Residue swaps in a helical minibinder for an Oscillospiraceae transcriptional repressor

The target is a transcriptional repressor from an Oscillospiraceae bacterium; the sequence used may be one domain of it. Both the structures and the rankings below are computed, with binding judged from the predicted interfaces and never measured.

Target sequence: MKQKRNTFQRKTVFETVGELLGHPTANQVYLKAREKCPNISRGTVYRNLNVLSDDKRINRIKVPGIVRYDSKLEPHYHFICTACHEVSDVPIPYQSQLNDRLAKDTGFKVNLHRTVFEGICEKCREE

Starting binder, 64 residues: QSKEEIKEEKLKKLKKQEKKQIKDFAKEYREEFGVEDEDFEKDFKKYKKDLSDEYKYIEKKIMQ

Structure prediction before any mutation:
């Protein structure tokens, strides 16, 4: 019973991250997960977010400085609207050649870069 | 009430909210599992750090 409950709770947290738009915070995941698991604790949600992130099944990101979770694992870029503070994926392909150029120029081993574009989203531009 | 007094009042509310979320985290965990286990301390430390960073960001927006 305990082992099956833990599996269900982790699956629920994983699915919740994938269902939420806007790259949810841990609290947003918690509030949504309670709809399926009314008795799930904040601690259990947070533990499962950490496990899922450590296992590379979701990404833990900071945008800007607030921890959020992202079900898209491939390297990619984000946009934040400075008016409404919503975070979006952007369609620009990941530019791995920037990593290669930095490595060539410096001798660093470059594993990843992150970019957050800042501006005003289409919705906020219409207001 | 001055703009500075309104900001101070908002900051006091945020500190109270942060303390409450930390307390609720530990309480809910104990109620579900009974006693703290070794993973709890690691997760609790990380939770407090993440929450502190979030509240600092919100405080910066208030102070602008």
């Amino acid at each position: 019973m305990k082992q099956k409950r833990n599996t269900f709770q982790r699956k629920t947290v994983f699915e919740t991250v994938g269902e939420l738009l806007g790259h949810p915070t841990a609290n947003q995941v918690y509030l949504k997960a309670r709809e399926k698991c009314p008795n799930i604790s904040r601690g259990t949600v947070y533990r499962n977010l950490n496990v899922l992130s450590d296992d590379k099944r979701i990404n833990r990101i900071k945008v800007p400085g607030i921890v959020r979770y992202d079900s898209k694992l491939e390297p990619h870029y984000h946009f934040i609207c400075t008016a409404c503070h919503e975070v979006s994926d952007v369609p620009i392909p990941y530019q791995s050649q920037l990593n290669d150029r930095l490595a060539k120029d410096t001798g660093f081993k470059v594993n990843l870069h992150r970019t957050v574009f800042e501006g005003i989203c289409e919705k906020c531009r219409e207001e | 009430q001055s703009k500075e007094e309104i900001k101070e009042e908002k900051l006091k509310k945020l500190k109270k909210q942060e303390k409450k979320q930390i307390k609720d985290f530990a309480k809910e965990y104990r109620e579900e599992f009974g006693v703290e286990d070794e993973d709890f301390e690691k997760d609790f430390k990380k939770y407090k750090k993440d929450l502190s960073d979030e509240y600092k960001y919100i405080e910066k927006k208030i102070m602008q």

The site on the target combines helix residues (R5, Q9, A26, R42, G43, T44, Y46, R47, N50, D54) with strand residue H85 and loop residues S41, G65, I66 and V67. It is rich in arginine, with Y46 exposed near its middle and a small nonpolar patch at I66 and V67. The starting binder meets it with two helices. On helix 1, F25 packs against target R42, G43 and Y46, E28 pairs with R42, Y29 hydrogen-bonds to R47, and E32 hydrogen-bonds to Q9, S41 and T44. On helix 2, D43 pairs with target R47, K46 and Y47 lie on Y46, D50 pairs with R60, and D53 pairs with K62. Each trial below changes the working design, which is replaced only when a variant ranks better.

Trial 1 makes the swaps Y29W/D43I. The pair ranks worse, and the starting binder remains the working design. Y29 had packed on target G43 and hydrogen-bonded to R47; W29 keeps only the packing. D43 gives up its salt bridge with R47, and I43 merely grazes N50. A likely contributor is the loss of the tyrosine hydroxyl facing R47, though the swaps are not separated.

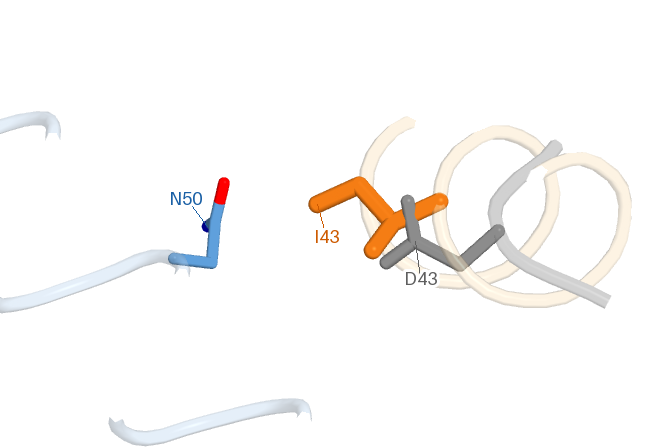
Binder swap D43I near target N50, with the old side chain in gray, the new one in orange and the target residue in blue. Only one of the repeated predictions is pictured each time, with dashes for its possible hydrogen bonds; the text goes by what most predictions agree on, which may be fewer bonds.

Trial 2 tests K46E/E54R. It brings a large predicted loss and is set aside. K46 had touched target Y46 and N50 while sitting close to the like charge of R60, and E54 had packed on I66. The variant has no reliably modelled placement, so its new contacts cannot be read. A negative charge at 46 might be expected to suit R60, so simple electrostatics does not explain the result.

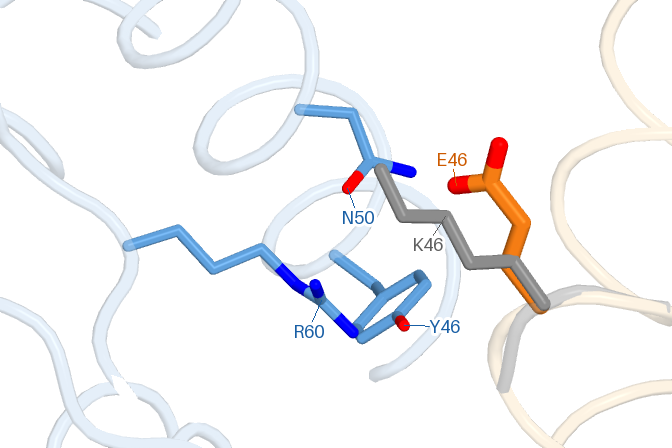
Binder swap K46E, laid onto the earlier design's pose, with target Y46, N50 and R60.

Trial 3 returns to position 46 with K46S/E59M. This ranks better and becomes the working design. S46 still packs on target Y46 and hydrogen-bonds to it, but the bond to N50 goes; the backbone of neighboring Y47 now also bonds to Y46. Position 59 has no steady contact before or after. Removing a positive charge from beside R60 may help, although E59M could also contribute.

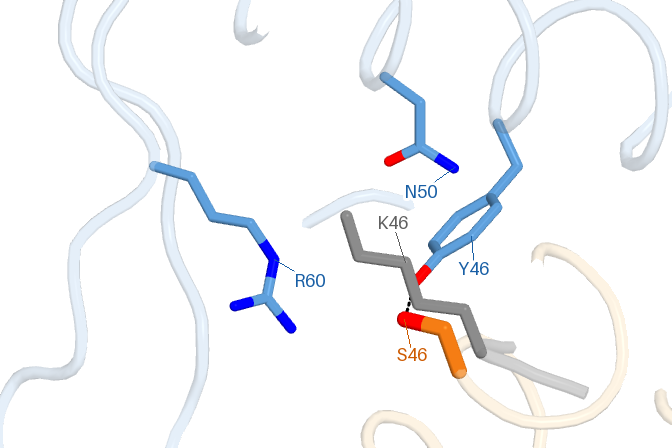
Binder swap K46S with target Y46, N50 and R60.

Trial 4 combines F33Y/Y47E. The predicted loss is large, and the working design stands. F33 had packed on target T44 and R47, and Y47 on Y46. With no trustworthy pose for the variant, the new contacts are unknown. One plausible reason is that glutamate replaces an aromatic ring against Y46 with a charge.

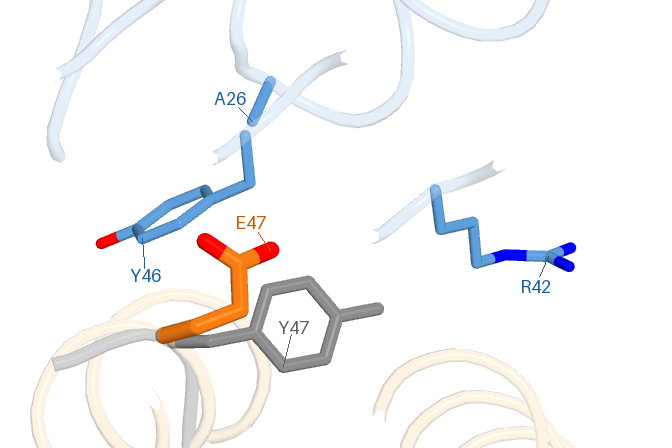
Binder swap Y47E, laid onto the earlier design's pose, with target A26, R42 and Y46.

Trial 5 keeps F33Y but pairs it with K61R. The result is a predicted gain, and both swaps are carried forward. Y33 packs on target T44 and R47 just as F33 did. R61 packs on H85 like the lysine before it and adds a hydrogen bond, which may account for part of the gain. Since F33Y is tolerated here, Y47E becomes the likelier source of trouble in the previous trial.

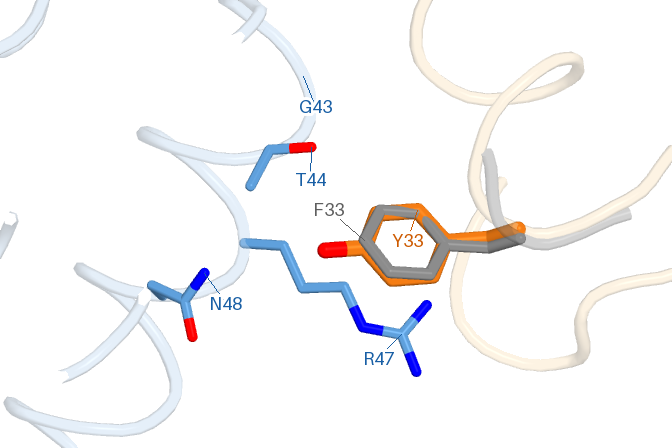
Binder swap F33Y with target G43, T44, R47 and N48.

Trial 6 applies K10E/D43V. It ranks worse and is not kept. Position 10 has no steady contact either way. In the working design D43 hydrogen-bonds to target N50; V43 packs on Y46 instead. Elsewhere, E32 trades its salt bridge with R5 for hydrogen bonds to S41 and T44, while F25 loses its packing on R42. These changes run in both directions and do not settle the cause.

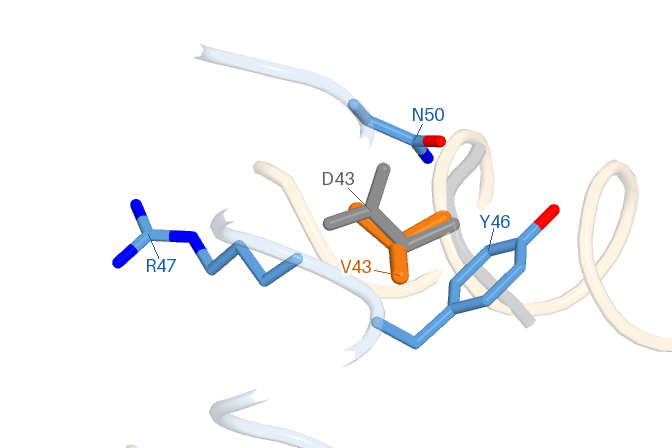
Binder swap D43V, made alongside K10E, with target Y46, R47 and N50.

Trial 7 joins D43V to D53E. The predicted loss is large, and the working design is unchanged. V43 packs on target Y46 and R47, but D53 had held a salt bridge with K62, and E53 has no steady contact. Glutamate keeps the charge, so its extra length may be what fits poorly. S46 also loses its packing on Y46.

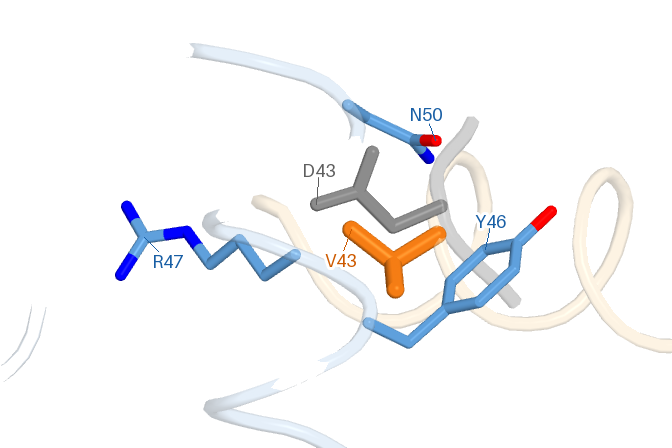
Binder swap D43V, made alongside D53E, with target Y46, R47 and N50.

Trial 8 swaps two aromatic residues on helix 1, F25M/Y33Q. The variant ranks far worse and is dropped. F25 had covered target R42, G43 and Y46, and Y33 had covered T44 and R47. The model finds no dependable pose, so the replacements cannot be assessed contact by contact. Losing two aromatic rings at once is a reasonable suspect.

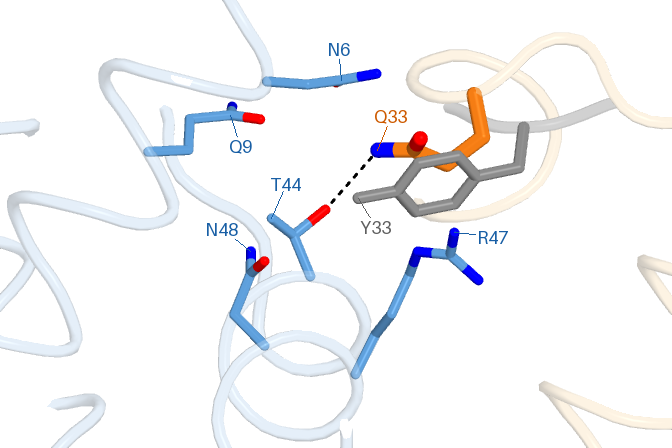
Binder swap Y33Q with target N6, Q9, T44, R47 and N48.

Trial 9 makes Q21E/R61K. It ranks worse, leaving the working design in place. K61 still packs on target H85 but lacks arginine's hydrogen bond, which may explain some of the loss. Q21 had only grazed N27 and R42, and E21 has no steady contact. Binder K42 gains a salt bridge with target D54, evidently without making up the difference.

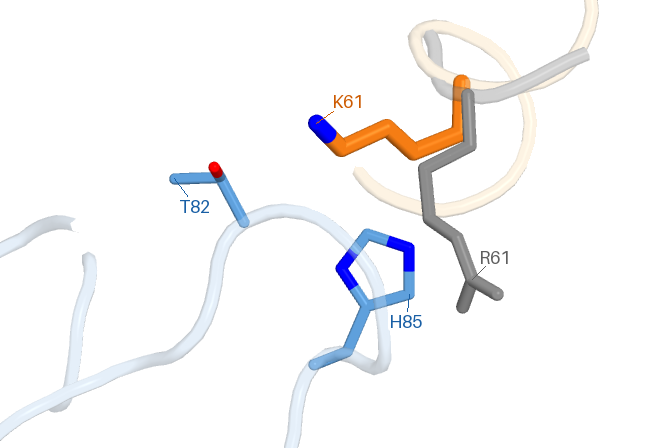
Binder swap R61K with target T82 and H85.

Trial 10 tries E9K/D43I. A large predicted loss follows, and neither swap is kept. Position 9 has no steady contact in either version. I43 exchanges the hydrogen bond to target N50 for packing on Y46 and R47, and E32 gains bonds to S41 and T44, while E54 no longer packs on T25. Nothing in these contacts explains so large a drop.

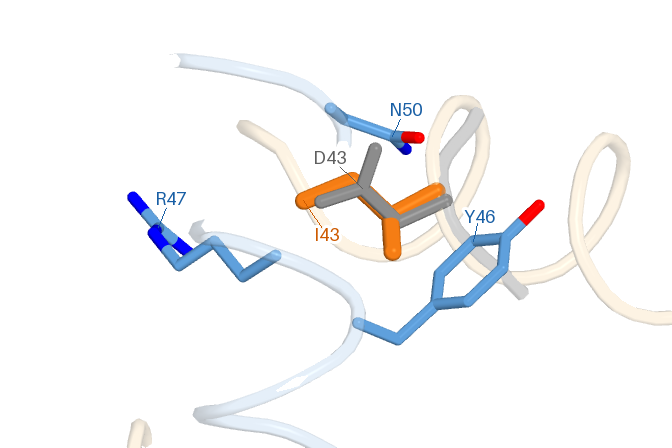
Binder swap D43I, made alongside E9K, with target Y46, R47 and N50.

Trial 11 pairs Q21E with D43V. This too ranks far worse, and the working design persists. V43 again packs on target Y46 and R47 in place of the bond to N50, and E32 again gains bonds to S41 and T44. Against that, Q21's faint contact disappears, E28 leaves S41, and Y29 no longer packs on R47. The losses look too modest to explain the size of the result.

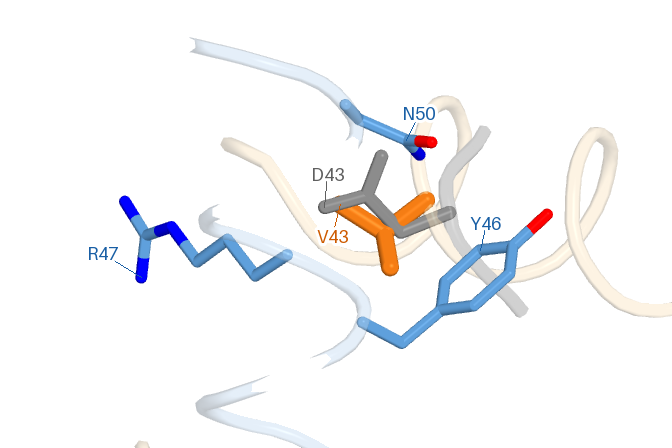
Binder swap D43V, made alongside Q21E, with target Y46, R47 and N50.

Trial 12 swaps Y29F/E32I. The predicted loss is large, so both are discarded. F29 packs on target G43 but loses the packing on R47 and the hydrogen bond to it. E32's salt bridge with R5 vanishes, and I32 only brushes S41 and T44. D43 picks up a salt bridge with R47. Probably two nonpolar side chains serve this arginine-rich patch less well than the polar ones they replace.

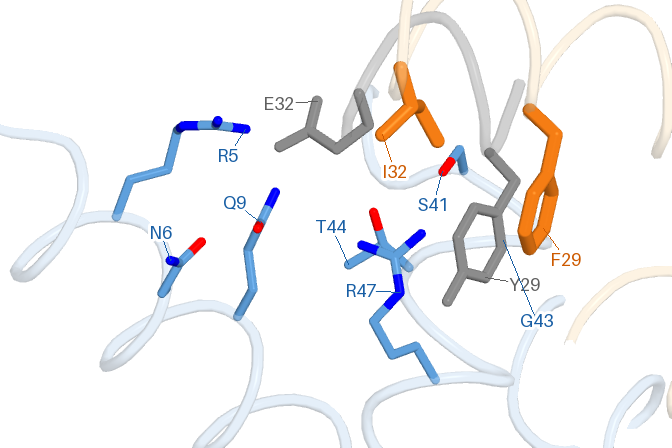
Binder swaps Y29F and E32I with target R5, N6, Q9, S41, G43, T44 and R47.

Trial 13 introduces E28P/D50E. It ranks worse and does not advance. E50 keeps the salt bridge with target R60 and the hydrogen bond to Y46, and adds one to Y69. P28 still packs on S41, but E28's bond to the backbone of R42 is lost, as are backbone bonds to Y46 from S46 and Y47. Proline is a poor fit within a helix, which may outweigh the gains at 50.

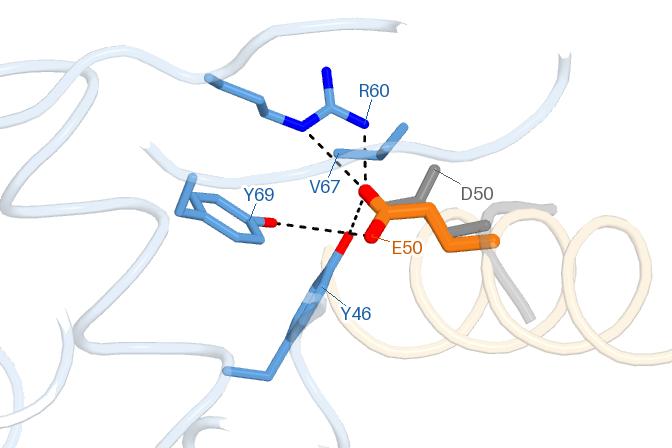
Binder swap D50E with target Y46, R60, V67 and Y69.

Trial 14 makes D43F/E54Q. The variant ranks far worse, and the working design holds. F43 packs on target R47 and N50 but loses the hydrogen bond to N50. Q54 moves from T25 to I66, and its backbone bonds to that of G65. E32 loses its salt bridge with R5 and gains bonds to S41 and T44. This mixed picture does not account for the large loss.

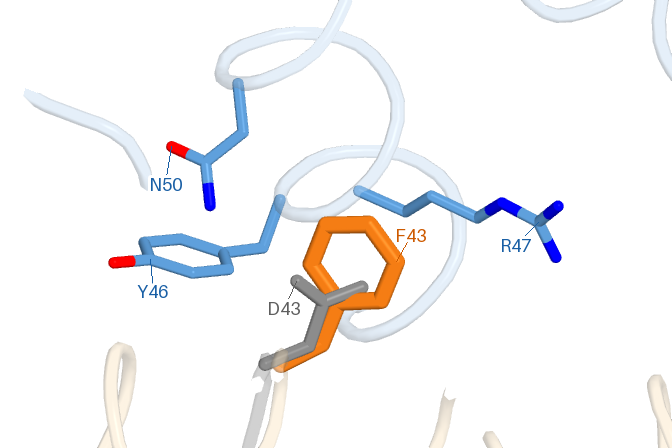
Binder swap D43F with target Y46, R47 and N50.

Trial 15 brings back Y33Q, now with F25W. It ranks worse and is not adopted. W25 packs on the same target residues as F25: R42, G43 and Y46. Q33 forms a hydrogen bond to T44 but gives up the packing on T44 and R47. Salt bridges from E32 to R5 and from D39 to R47 also disappear, and these lost charge pairs may contribute.

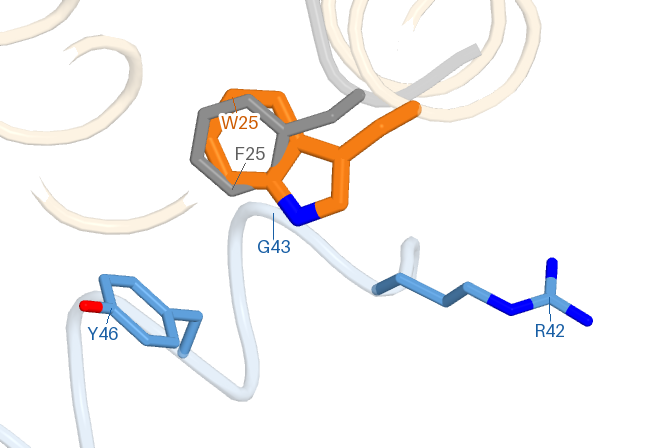
Binder swap F25W with target R42, G43 and Y46.

Trial 16 repeats Y29W/D43I, this time on the current working design. The predicted loss is large, and the pair is rejected again. Y29 had packed on target G43 and R47 and hydrogen-bonded to R47, while D43 had bonded to N50. No dependable pose emerges, so the contacts cannot show why. Loss of the tyrosine hydroxyl remains a possible factor.

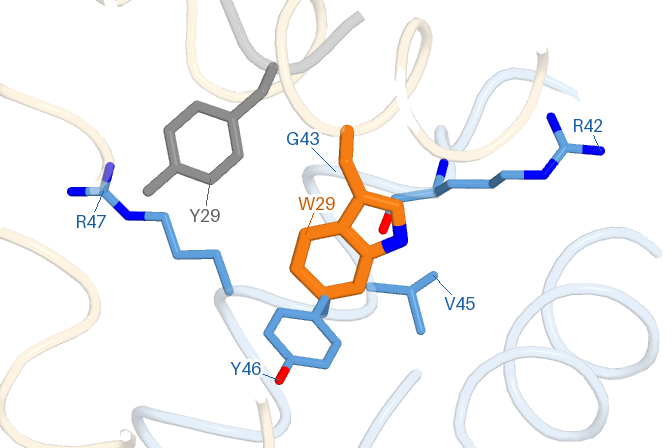
Binder swap Y29W, laid onto the earlier design's pose, with target R42, G43, V45, Y46 and R47.

Trial 17 places serine at two acidic positions, D24S/D50S. It ranks far worse and goes no further. D24 had only grazed target R42, and S24 has no steady contact. D50 had bonded to Y46, paired with R60 and packed on V67; S50 barely meets Y46 and V67. Losing the negative charge opposite R60 is the likeliest reason.

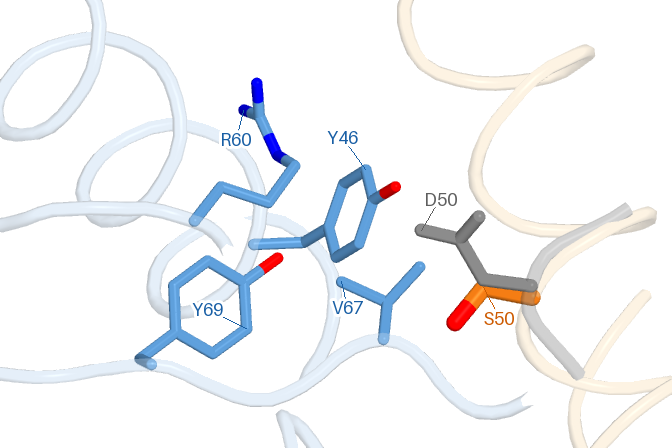
Binder swap D50S with target Y46, R60, V67 and Y69.

Trial 18 makes D43V/F44L. This is a predicted gain, and the variant becomes the working design. V43 packs on target Y46 and R47, having lost the bond to N50; position 44 has no steady contact before or after. The pose shifts: E32 gains bonds to S41 and T44, and K42 a salt bridge with D54, while S46 loses its bonds to Y46. The added polar contacts may help, but why D43V fares better here than with its earlier partners is unclear.

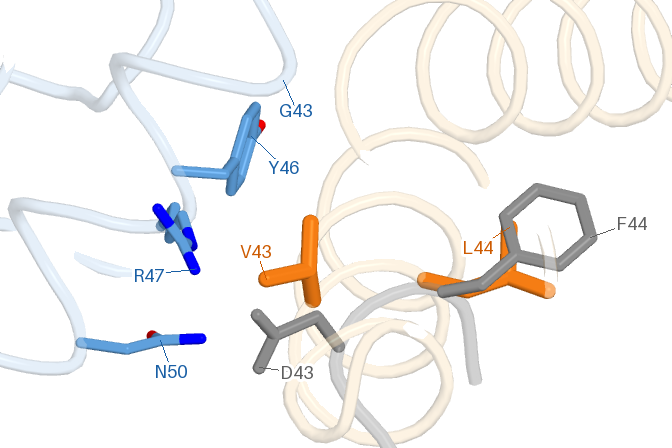
Binder swaps D43V and F44L with target G43, Y46, R47 and N50.

Trial 19 tests K27E/D53E on that new design. It ranks far worse and is not carried forward. Position 27 has no steady contact in either form. D53 had packed on target G65 and I66, and E53 again makes no steady contact, perhaps because the longer side chain fits poorly. The pose shifts, costing the salt bridges from E32 to R5 and K42 to D54, though D50 regains one with R60.

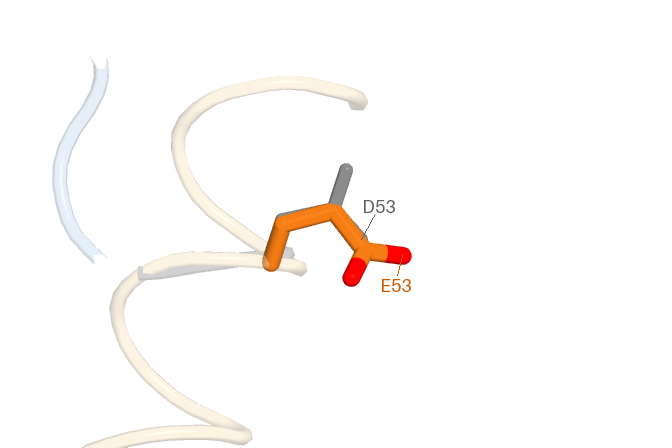
Binder swap D53E, with the old binder laid onto the new pose and no target residue close enough to be drawn.

The best design is therefore the one from trial 18, which carries F33Y, D43V, F44L, K46S, E59M and K61R and ranks far better than the start by prediction.

Final binder: QSKEEIKEEKLKKLKKQEKKQIKDFAKEYREEYGVEDEDFEKVLKSYKKDLSDEYKYIMKRIMQ

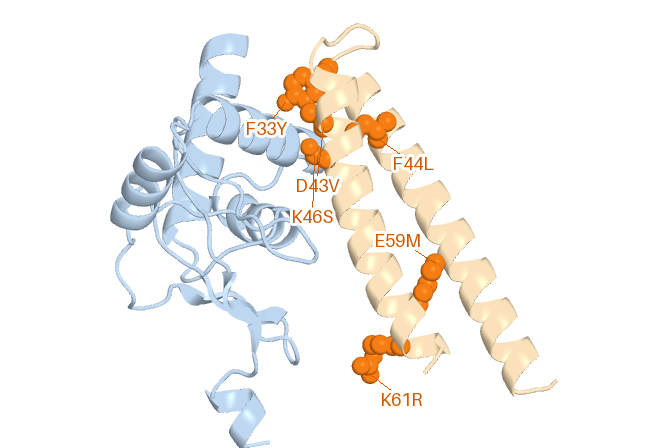
The whole final complex, with the target in pale blue, the binder in pale orange and the side chains that differ from the start as orange spheres.

From a binder, this target seems to want aromatic residues framed by well-placed acids. In the final model, F25 packs on target R42, G43 and Y46, and Y47 packs on Y46. The predictions favor keeping both: F25M, F25W and Y47E all appear only in losing pairs. Y29 calls for a ring with a hydroxyl, since both tryptophan and phenylalanine lose the bond to R47. Tyrosine also serves at 33, where glutamine fails twice.

Acids suit the arginines. E32 pairs with target R5 and bonds to S41 and T44, while D37 and D39 pair with R47. At 50, serine coincides with a large loss; glutamate keeps its contacts but was tried only beside a helix proline. At 53, aspartate is favored over the longer glutamate, which fails with two different partners.

Position 46 favors a small polar residue: S46 packs on target Y46 and bonds to N50 without lysine's positive charge near R60. Position 43 is less certain. Valine packs on Y46 and R47 in the final design, yet it loses with three other partners, and isoleucine and phenylalanine also fail, so its success may depend on F44L. Arginine at 61 is favored over lysine, although its contact with H85 is absent from the final model, where Y57 packs there instead. Because every trial joins two swaps, these remain computed preferences, not proven rules.